Nanobody variants against a Planctomycetota STAS domain-containing protein

Target, a STAS domain-containing protein (possibly a single domain of it): MTDSGPILQIYSTGPMTVLGFGGREILDQLDIGACRSEIIALVKEHSTEKLAFDLTGVKLVPSGMLGLLASLRQLNVEVHVCNPSDDVREVLEVTKLDQILQVYDVEIEKGEQ

Starting nanobody: DVQLVESGGGLVQPGGSLRLSCAASGRILSNALLGWFRQAPGKEREFIGAIGWGSGTRYYALSEKGRFTISRDNSKNTLYLQMNSLRPEDTAVYYCAADDRGGVTRPSDYDYWGQGTLVTVSS

In silico complex, binder last:
Amino acid sequence: MTDSGPILQIYSTGPMTVLGFGGREILDQLDIGACRSEIIALVKEHSTEKLAFDLTGVKLVPSGMLGLLASLRQLNVEVHVCNPSDDVREVLEVTKLDQILQVYDVEIEKGEQ
Amino acid sequence: DVQLVESGGGLVQPGGSLRLSCAASGRILSNALLGWFRQAPGKEREFIGAIGWGSGTRYYALSEKGRFTISRDNSKNTLYLQMNSLRPEDTAVYYCAADDRGGVTRPSDYDYWGQGTLVTVSS
């Protein structure tokens, strides 16, 4: 059991909820079920309609995590993948996940409030 | 409905700075996303940046790399764009836009638009 604190970094919540992976480069040790449960709770609590993941700095996303991202569309939310590396972007294209996820580059700064 | 009016455009020398304002009227919901776009002649509208009106979370196009800063003053219902180190390729009409349901960077996702303000960077 990896007890490394929160898996997901919350940038903002609301109709658009933006999450990051805390500077992790490789997402292979994440508990997929825990991630999904936390995300579902955020979507429900904040009435989220758009769910964005900041992959800045992430070099490797295992297939289980890609499957999680795709499955989140079952919550009737748009799923956005921001700032994927060239390697991750190629995987999204080969798997055709870029056809069901919104993929784009953007610098994200958390609010100063 | 929201109405947006840009101001602050004009002629500036390369290396200069300019601050654009977008006065918003009407009800701006805390969940709205307000953003800046620009369109150079013969080109498509290009995303510059946006801010979550309630959250204050800021989003910037990677191509601008810290030259541009978005801010807001909720008491005046005004969005700002501070542009520094301006270059001739920054010449464009700059637009303010508002969105409540869509992606951050695509113009088609924004429901409300201002008329635009012209910025010319020339020596």

The site is mostly β-strand. On the target, Met16, Val18, Tyr104, Val106 and Ile108 form a largely hydrophobic surface, with Glu49, Lys50 and Glu78 supplying charges nearby. Binder Arg58 and Tyr60 make backbone hydrogen bonds with target Glu109 and Glu107, while CDR3 reaches target Met16, Lys50 and Tyr104. Numbering is sequential along each chain and follows no antibody scheme. All structures and binding changes here are computed predictions, not measurements. Each variant is compared with the reference, the best design so far, which is initially the starting nanobody.

1. T57E vs. the reference: weaker predicted binding. Binder Thr57, in CDR2, only grazes target Tyr11, Ser12 and the stretch from Ile108 to Gly111. With glutamate, the complex cannot be modelled reliably. A longer, acidic side chain may be unwelcome near target Glu109, and Thr57 stays.

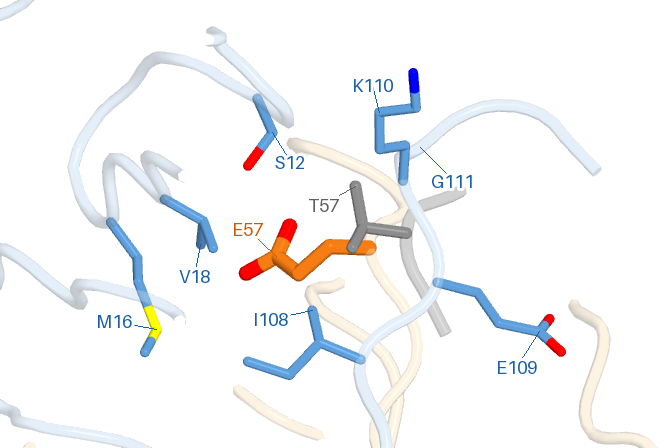
T57E near target Ser12, Ile108, Glu109 and Lys110, with the old side chain gray, the new one orange and target residues blue. Throughout, dashed lines are the polar contacts of just the one model drawn; some don't hold up in repeat predictions, and the text doesn't count them.

2. Following V104F, the complex shows improved predicted binding. Binder Val104, in CDR3, rests against target Met16 and Tyr104. Phenylalanine keeps both and also reaches target His80 and Cys82. The ring probably covers surface that valine leaves open, outweighing a lost hydrogen bond from binder Arg106 to target Gln102. This variant becomes the reference.

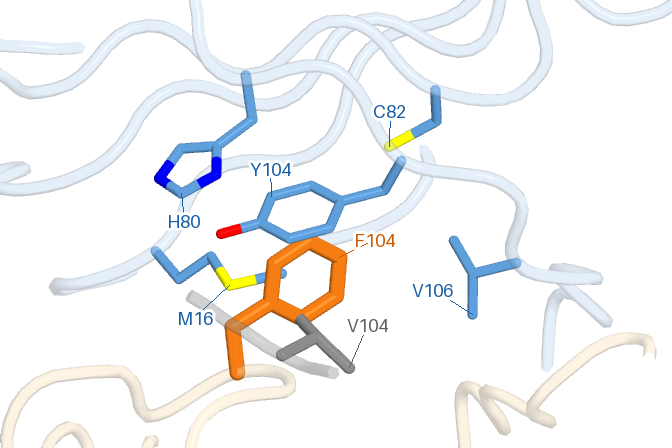
V104F among target Met16, His80, Cys82 and Tyr104.

3. Y59R is predicted to weaken binding greatly. Binder Tyr59, in CDR2, lies against target Met16, Val18 and Ile108, whereas the arginine variant has no dependable placement. Trading an aromatic ring for a charge on this nonpolar patch is the likely cost. Tyr59 is retained.

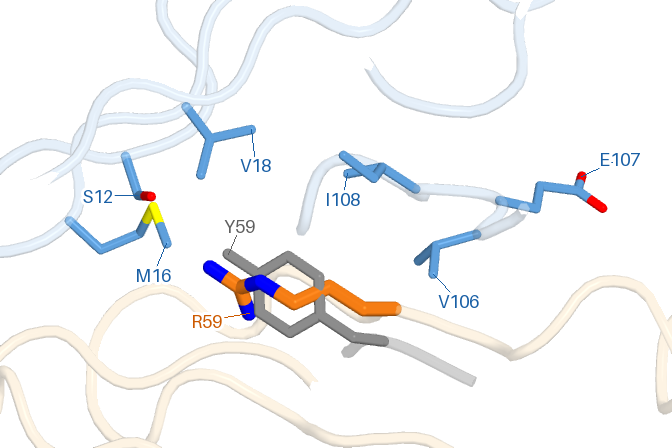
Y59R beside target Met16, Val18, Val106 and Ile108.

4. T57F vs. the reference: weaker computed binding. In the reference, binder Thr57 hydrogen-bonds to the backbone of target Tyr11. Phenylalanine gives up that bond and spreads over target Tyr11, Ser12, Val18 and Ile108 to Lys110, while the backbone of binder Gly102 gains a bond to target Lys50. The broader contact does not help, suggesting that bulk suits this position poorly. The mutation is dropped.

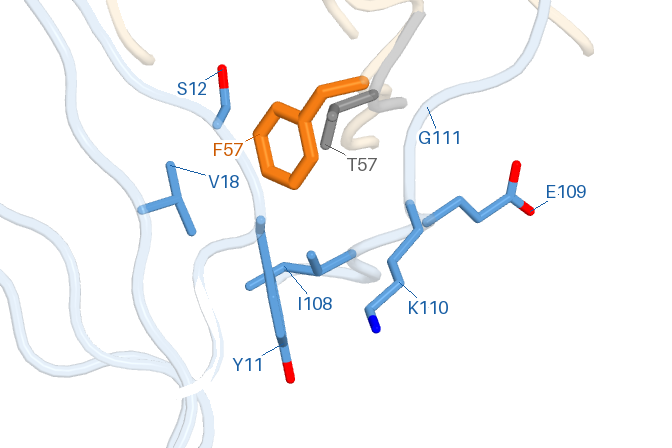
T57F with target Tyr11, Ser12, Val18 and Ile108 to Gly111.

5. Following G102F, the modelled complex shows impaired binding. Binder Gly102, in CDR3, sits at the fringe of target Pro15, Met16 and Lys50. Phenylalanine contacts these and target Glu49, and its backbone bonds to Lys50. The contacts do not explain the loss, though the loop may need glycine's flexibility. Gly102 stays.

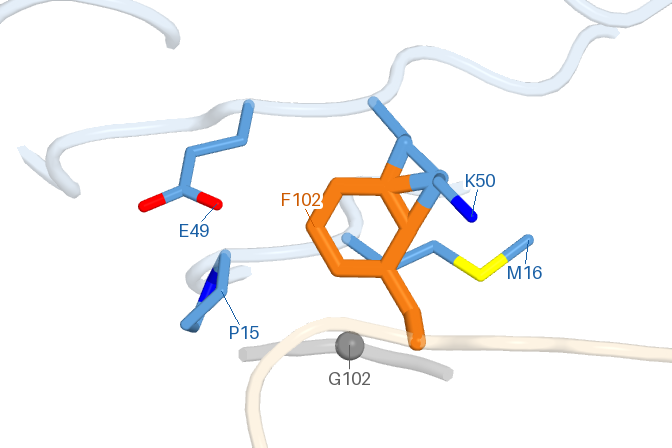
G102F near target Pro15, Met16, Glu49 and Lys50.

6. Y59K sharply weakens predicted binding. The binder loses the ring that covers target Met16, Val18 and Ile108, and no trustworthy arrangement of the complex emerges. As with arginine, the hydrophobic patch appears to reject a positive charge. The reference is unchanged.

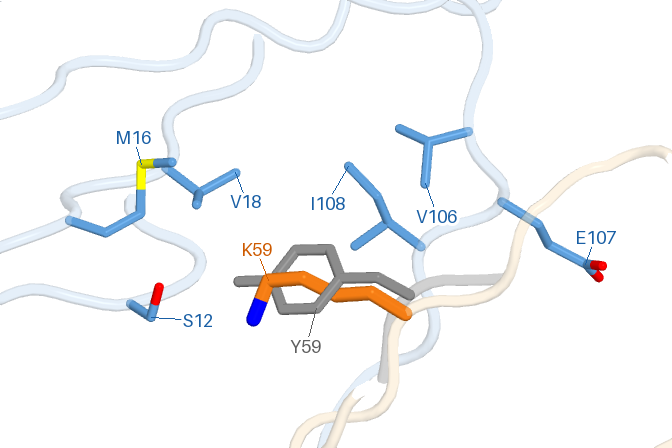
Y59K beside target Met16, Val18, Val106 and Ile108.

7. T57K vs. the reference: much weaker predicted binding. Lysine removes the binder hydroxyl that bonds to the backbone of target Tyr11, and the resulting model is too uncertain to interpret. Both charges and phenylalanine fare worse than threonine here, so size may matter as well as charge. Thr57 is kept.

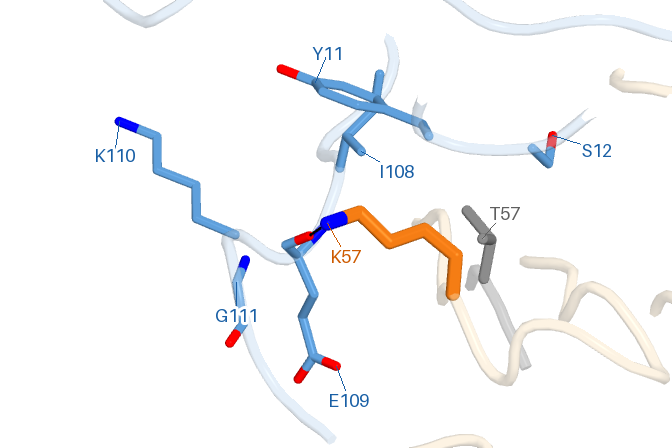
T57K near target Tyr11, Ser12, Glu109 and Lys110.

8. Following T57Y+Y59F, the complex shows improved computed binding. Binder Tyr57 keeps the hydrogen bond to the backbone of target Tyr11 and leans on target Tyr11, Lys110 and Gly111. Binder Phe59 holds target Val18 and Ile108 and exchanges Met16 for Val106. Binder Leu62 also gains a backbone bond with target Asp105. This comparison alone cannot divide the credit, and both mutations enter the reference.

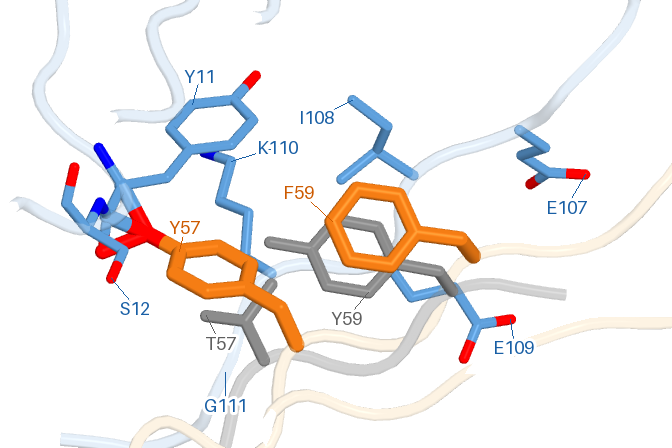
T57Y+Y59F with target Tyr11, Ser12 and Glu107 to Gly111.

9. D109I is expected to weaken binding severely. Binder Asp109, in CDR3, only brushes target Lys50, yet the isoleucine variant cannot be placed with confidence. So light a contact hardly explains the size of the loss, although attraction between the acid and the lysine may contribute. Asp109 stays.

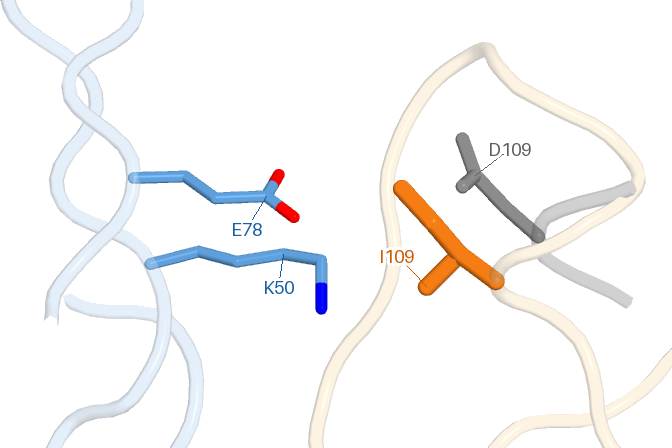
D109I near target Lys50 and Glu78.

10. R106H vs. the reference: weaker modelled binding. Binder Arg106, in CDR3, forms a salt bridge with target Glu78, while histidine just skims target Tyr104. Binder Asn31 and Phe104 also lose contact with target Pro15 and His80, respectively, and binder Gly103 loses its backbone bond to target Lys50. Histidine is probably too short and too weakly charged to hold the loop in place. Arg106 is retained.

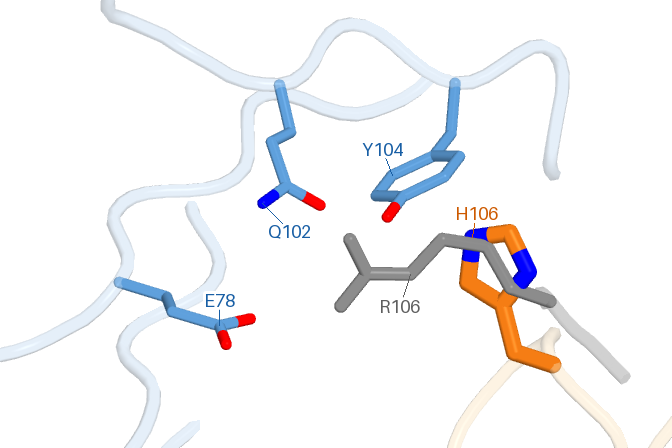
R106H with target Glu78, Gln102 and Tyr104.

11. Following R101G, predicted binding is impaired. Binder Arg101, in CDR3, pairs with target Glu49, and glycine leaves only a faint contact with target Pro15. The backbone bond to target Lys50 moves from binder Gly103 to Gly102. The missing salt bridge is a plausible cause, perhaps along with a looser loop. Arg101 stays.

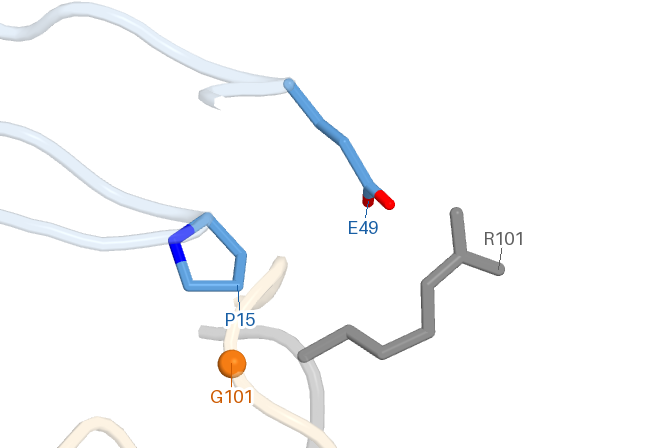
R101G near target Pro15 and Glu49.

12. Y57T strengthens predicted binding. Restored binder Thr57 simply rests on target Tyr11, without tyrosine's hydrogen bond or its reach to target Lys110 and Gly111. Binder Arg101 gains contact with target Pro15. This new reference differs from variant 2 only by Y59F, so the gain in variant 8 traces to Phe59. A ring without a hydroxyl presumably suits the nonpolar patch better.

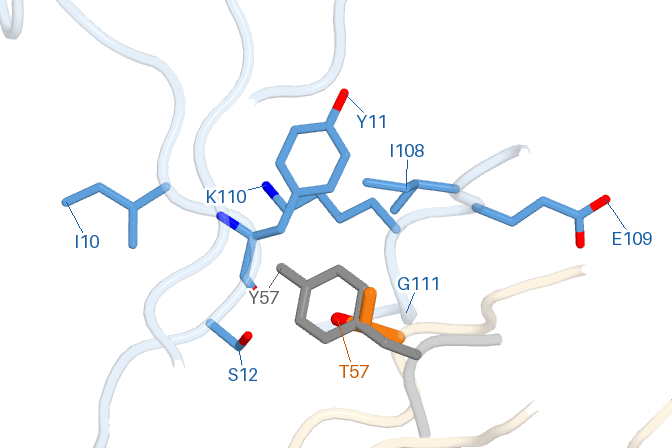
Y57T with target Tyr11, Ser12, Lys110 and Gly111.

13. F104V vs. the reference: far weaker predicted binding. Binder Val104 keeps target Tyr104 but loses Met16, His80 and Cys82, and the nanobody shifts. Binder Phe59 leaves target Val18, binder Arg101 leaves target Pro15, and binder Leu62 loses its bond to target Asp105. New hydrogen bonds from binder Asn31 and Thr57 to target Glu49 and Ser12 do not compensate. Phe104 appears to anchor the whole arrangement and is kept.

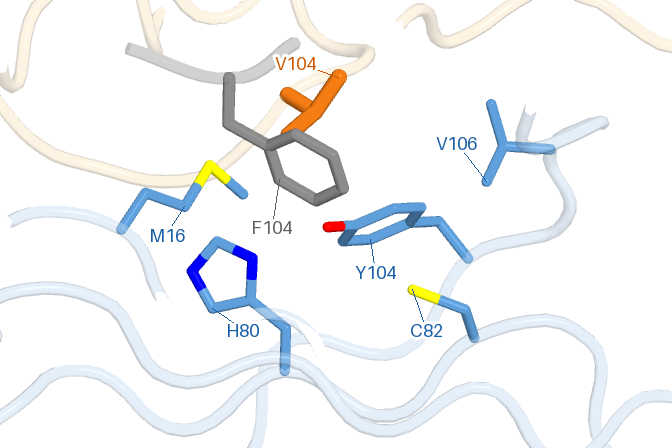
F104V among target Met16, His80, Cys82 and Tyr104.

14. Following R58N, the complex shows impaired computed binding. Binder Asn58, in CDR2, keeps the backbone hydrogen bond that arginine makes with target Glu109, while binder Arg101 slips off target Pro15. The local contacts offer no clear reason for the loss. Arg58 stays.

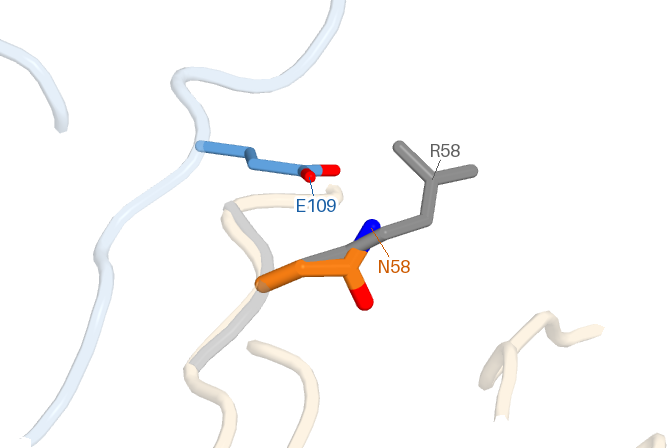
R58N beside target Glu109.

15. R58L leaves predicted binding essentially unchanged. Binder Leu58 preserves the backbone bond and also lies against target Glu109. Binder Arg101 again loses target Pro15, so that loss alone is unlikely to explain variant 14. Position 58 seems not to need a charge, and leucine and arginine may simply suit an extended backbone better than asparagine does. The reference keeps Arg58.

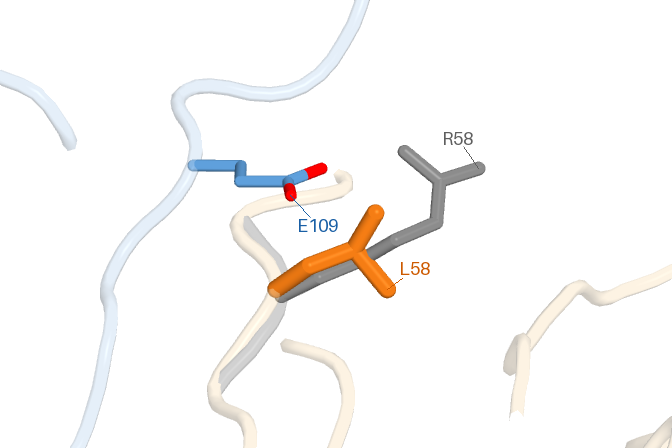
R58L beside target Glu109.

16. T57Y+T105V vs. the reference: about equivalent predicted binding. Binder Tyr57 extends the contact from target Tyr11 to Ile108, Glu109 and Lys110. In CDR3, Val105 sits on target Tyr104 as threonine does. Binder Phe47 and Phe104 pick up target Val106 and Ala52, respectively, but binder Asp109 comes close to the like charge of target Glu78. Since Tyr57 is a handicap by the comparison in variant 12, Val105 may offset it. Neither mutation is carried forward.

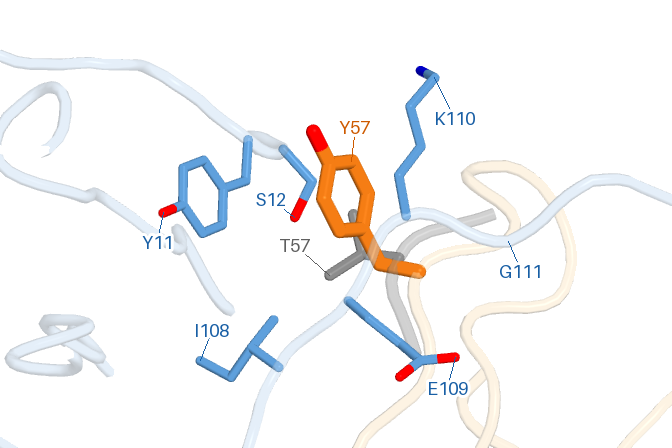
T57Y with target Tyr11, Ser12 and Ile108 to Gly111.

The best design is variant 12, which carries Y59F+V104F: DVQLVESGGGLVQPGGSLRLSCAASGRILSNALLGWFRQAPGKEREFIGAIGWGSGTRFYALSEKGRFTISRDNSKNTLYLQMNSLRPEDTAVYYCAADDRGGFTRPSDYDYWGQGTLVTVSS

Its predicted binding is far better than that of the starting nanobody, and its interface is modelled with moderate confidence.

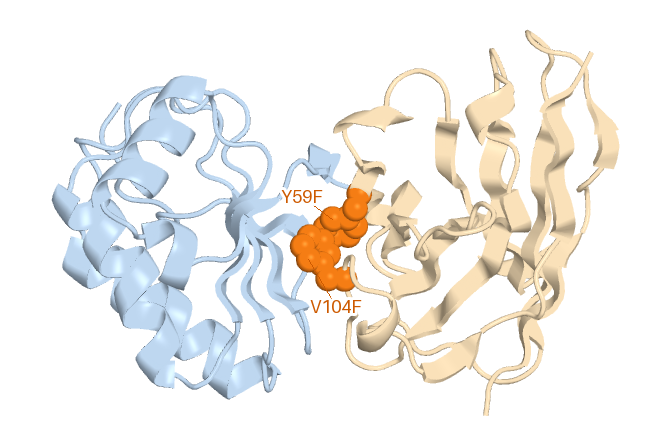
The whole final complex, with the target pale blue, the binder pale orange and the side chains that differ from the start as orange spheres.

The predictions favor a binder with two aromatic anchors. Phe59 covers target Met16, Val18, Val106 and Ile108, and Phe104 spans target Met16, His80, Cys82 and Tyr104. Backbone hydrogen bonds from binder positions 58, 60 and 62 line up with target Glu109, Glu107 and Asp105, with arginine or leucine preferred over asparagine at 58. Around this core, the models favor keeping binder Arg101, Arg106 and Asp109, which form salt bridges with target Glu49, Glu78 and Lys50 in the final complex. They also favor small residues at two binder positions, threonine at 57 and glycine at 102, even though larger ones touch more of the target. The changes they most disfavor in the binder are a positive charge at 57 or 59, valine in place of the ring at 104, and isoleucine in place of the acid at 109.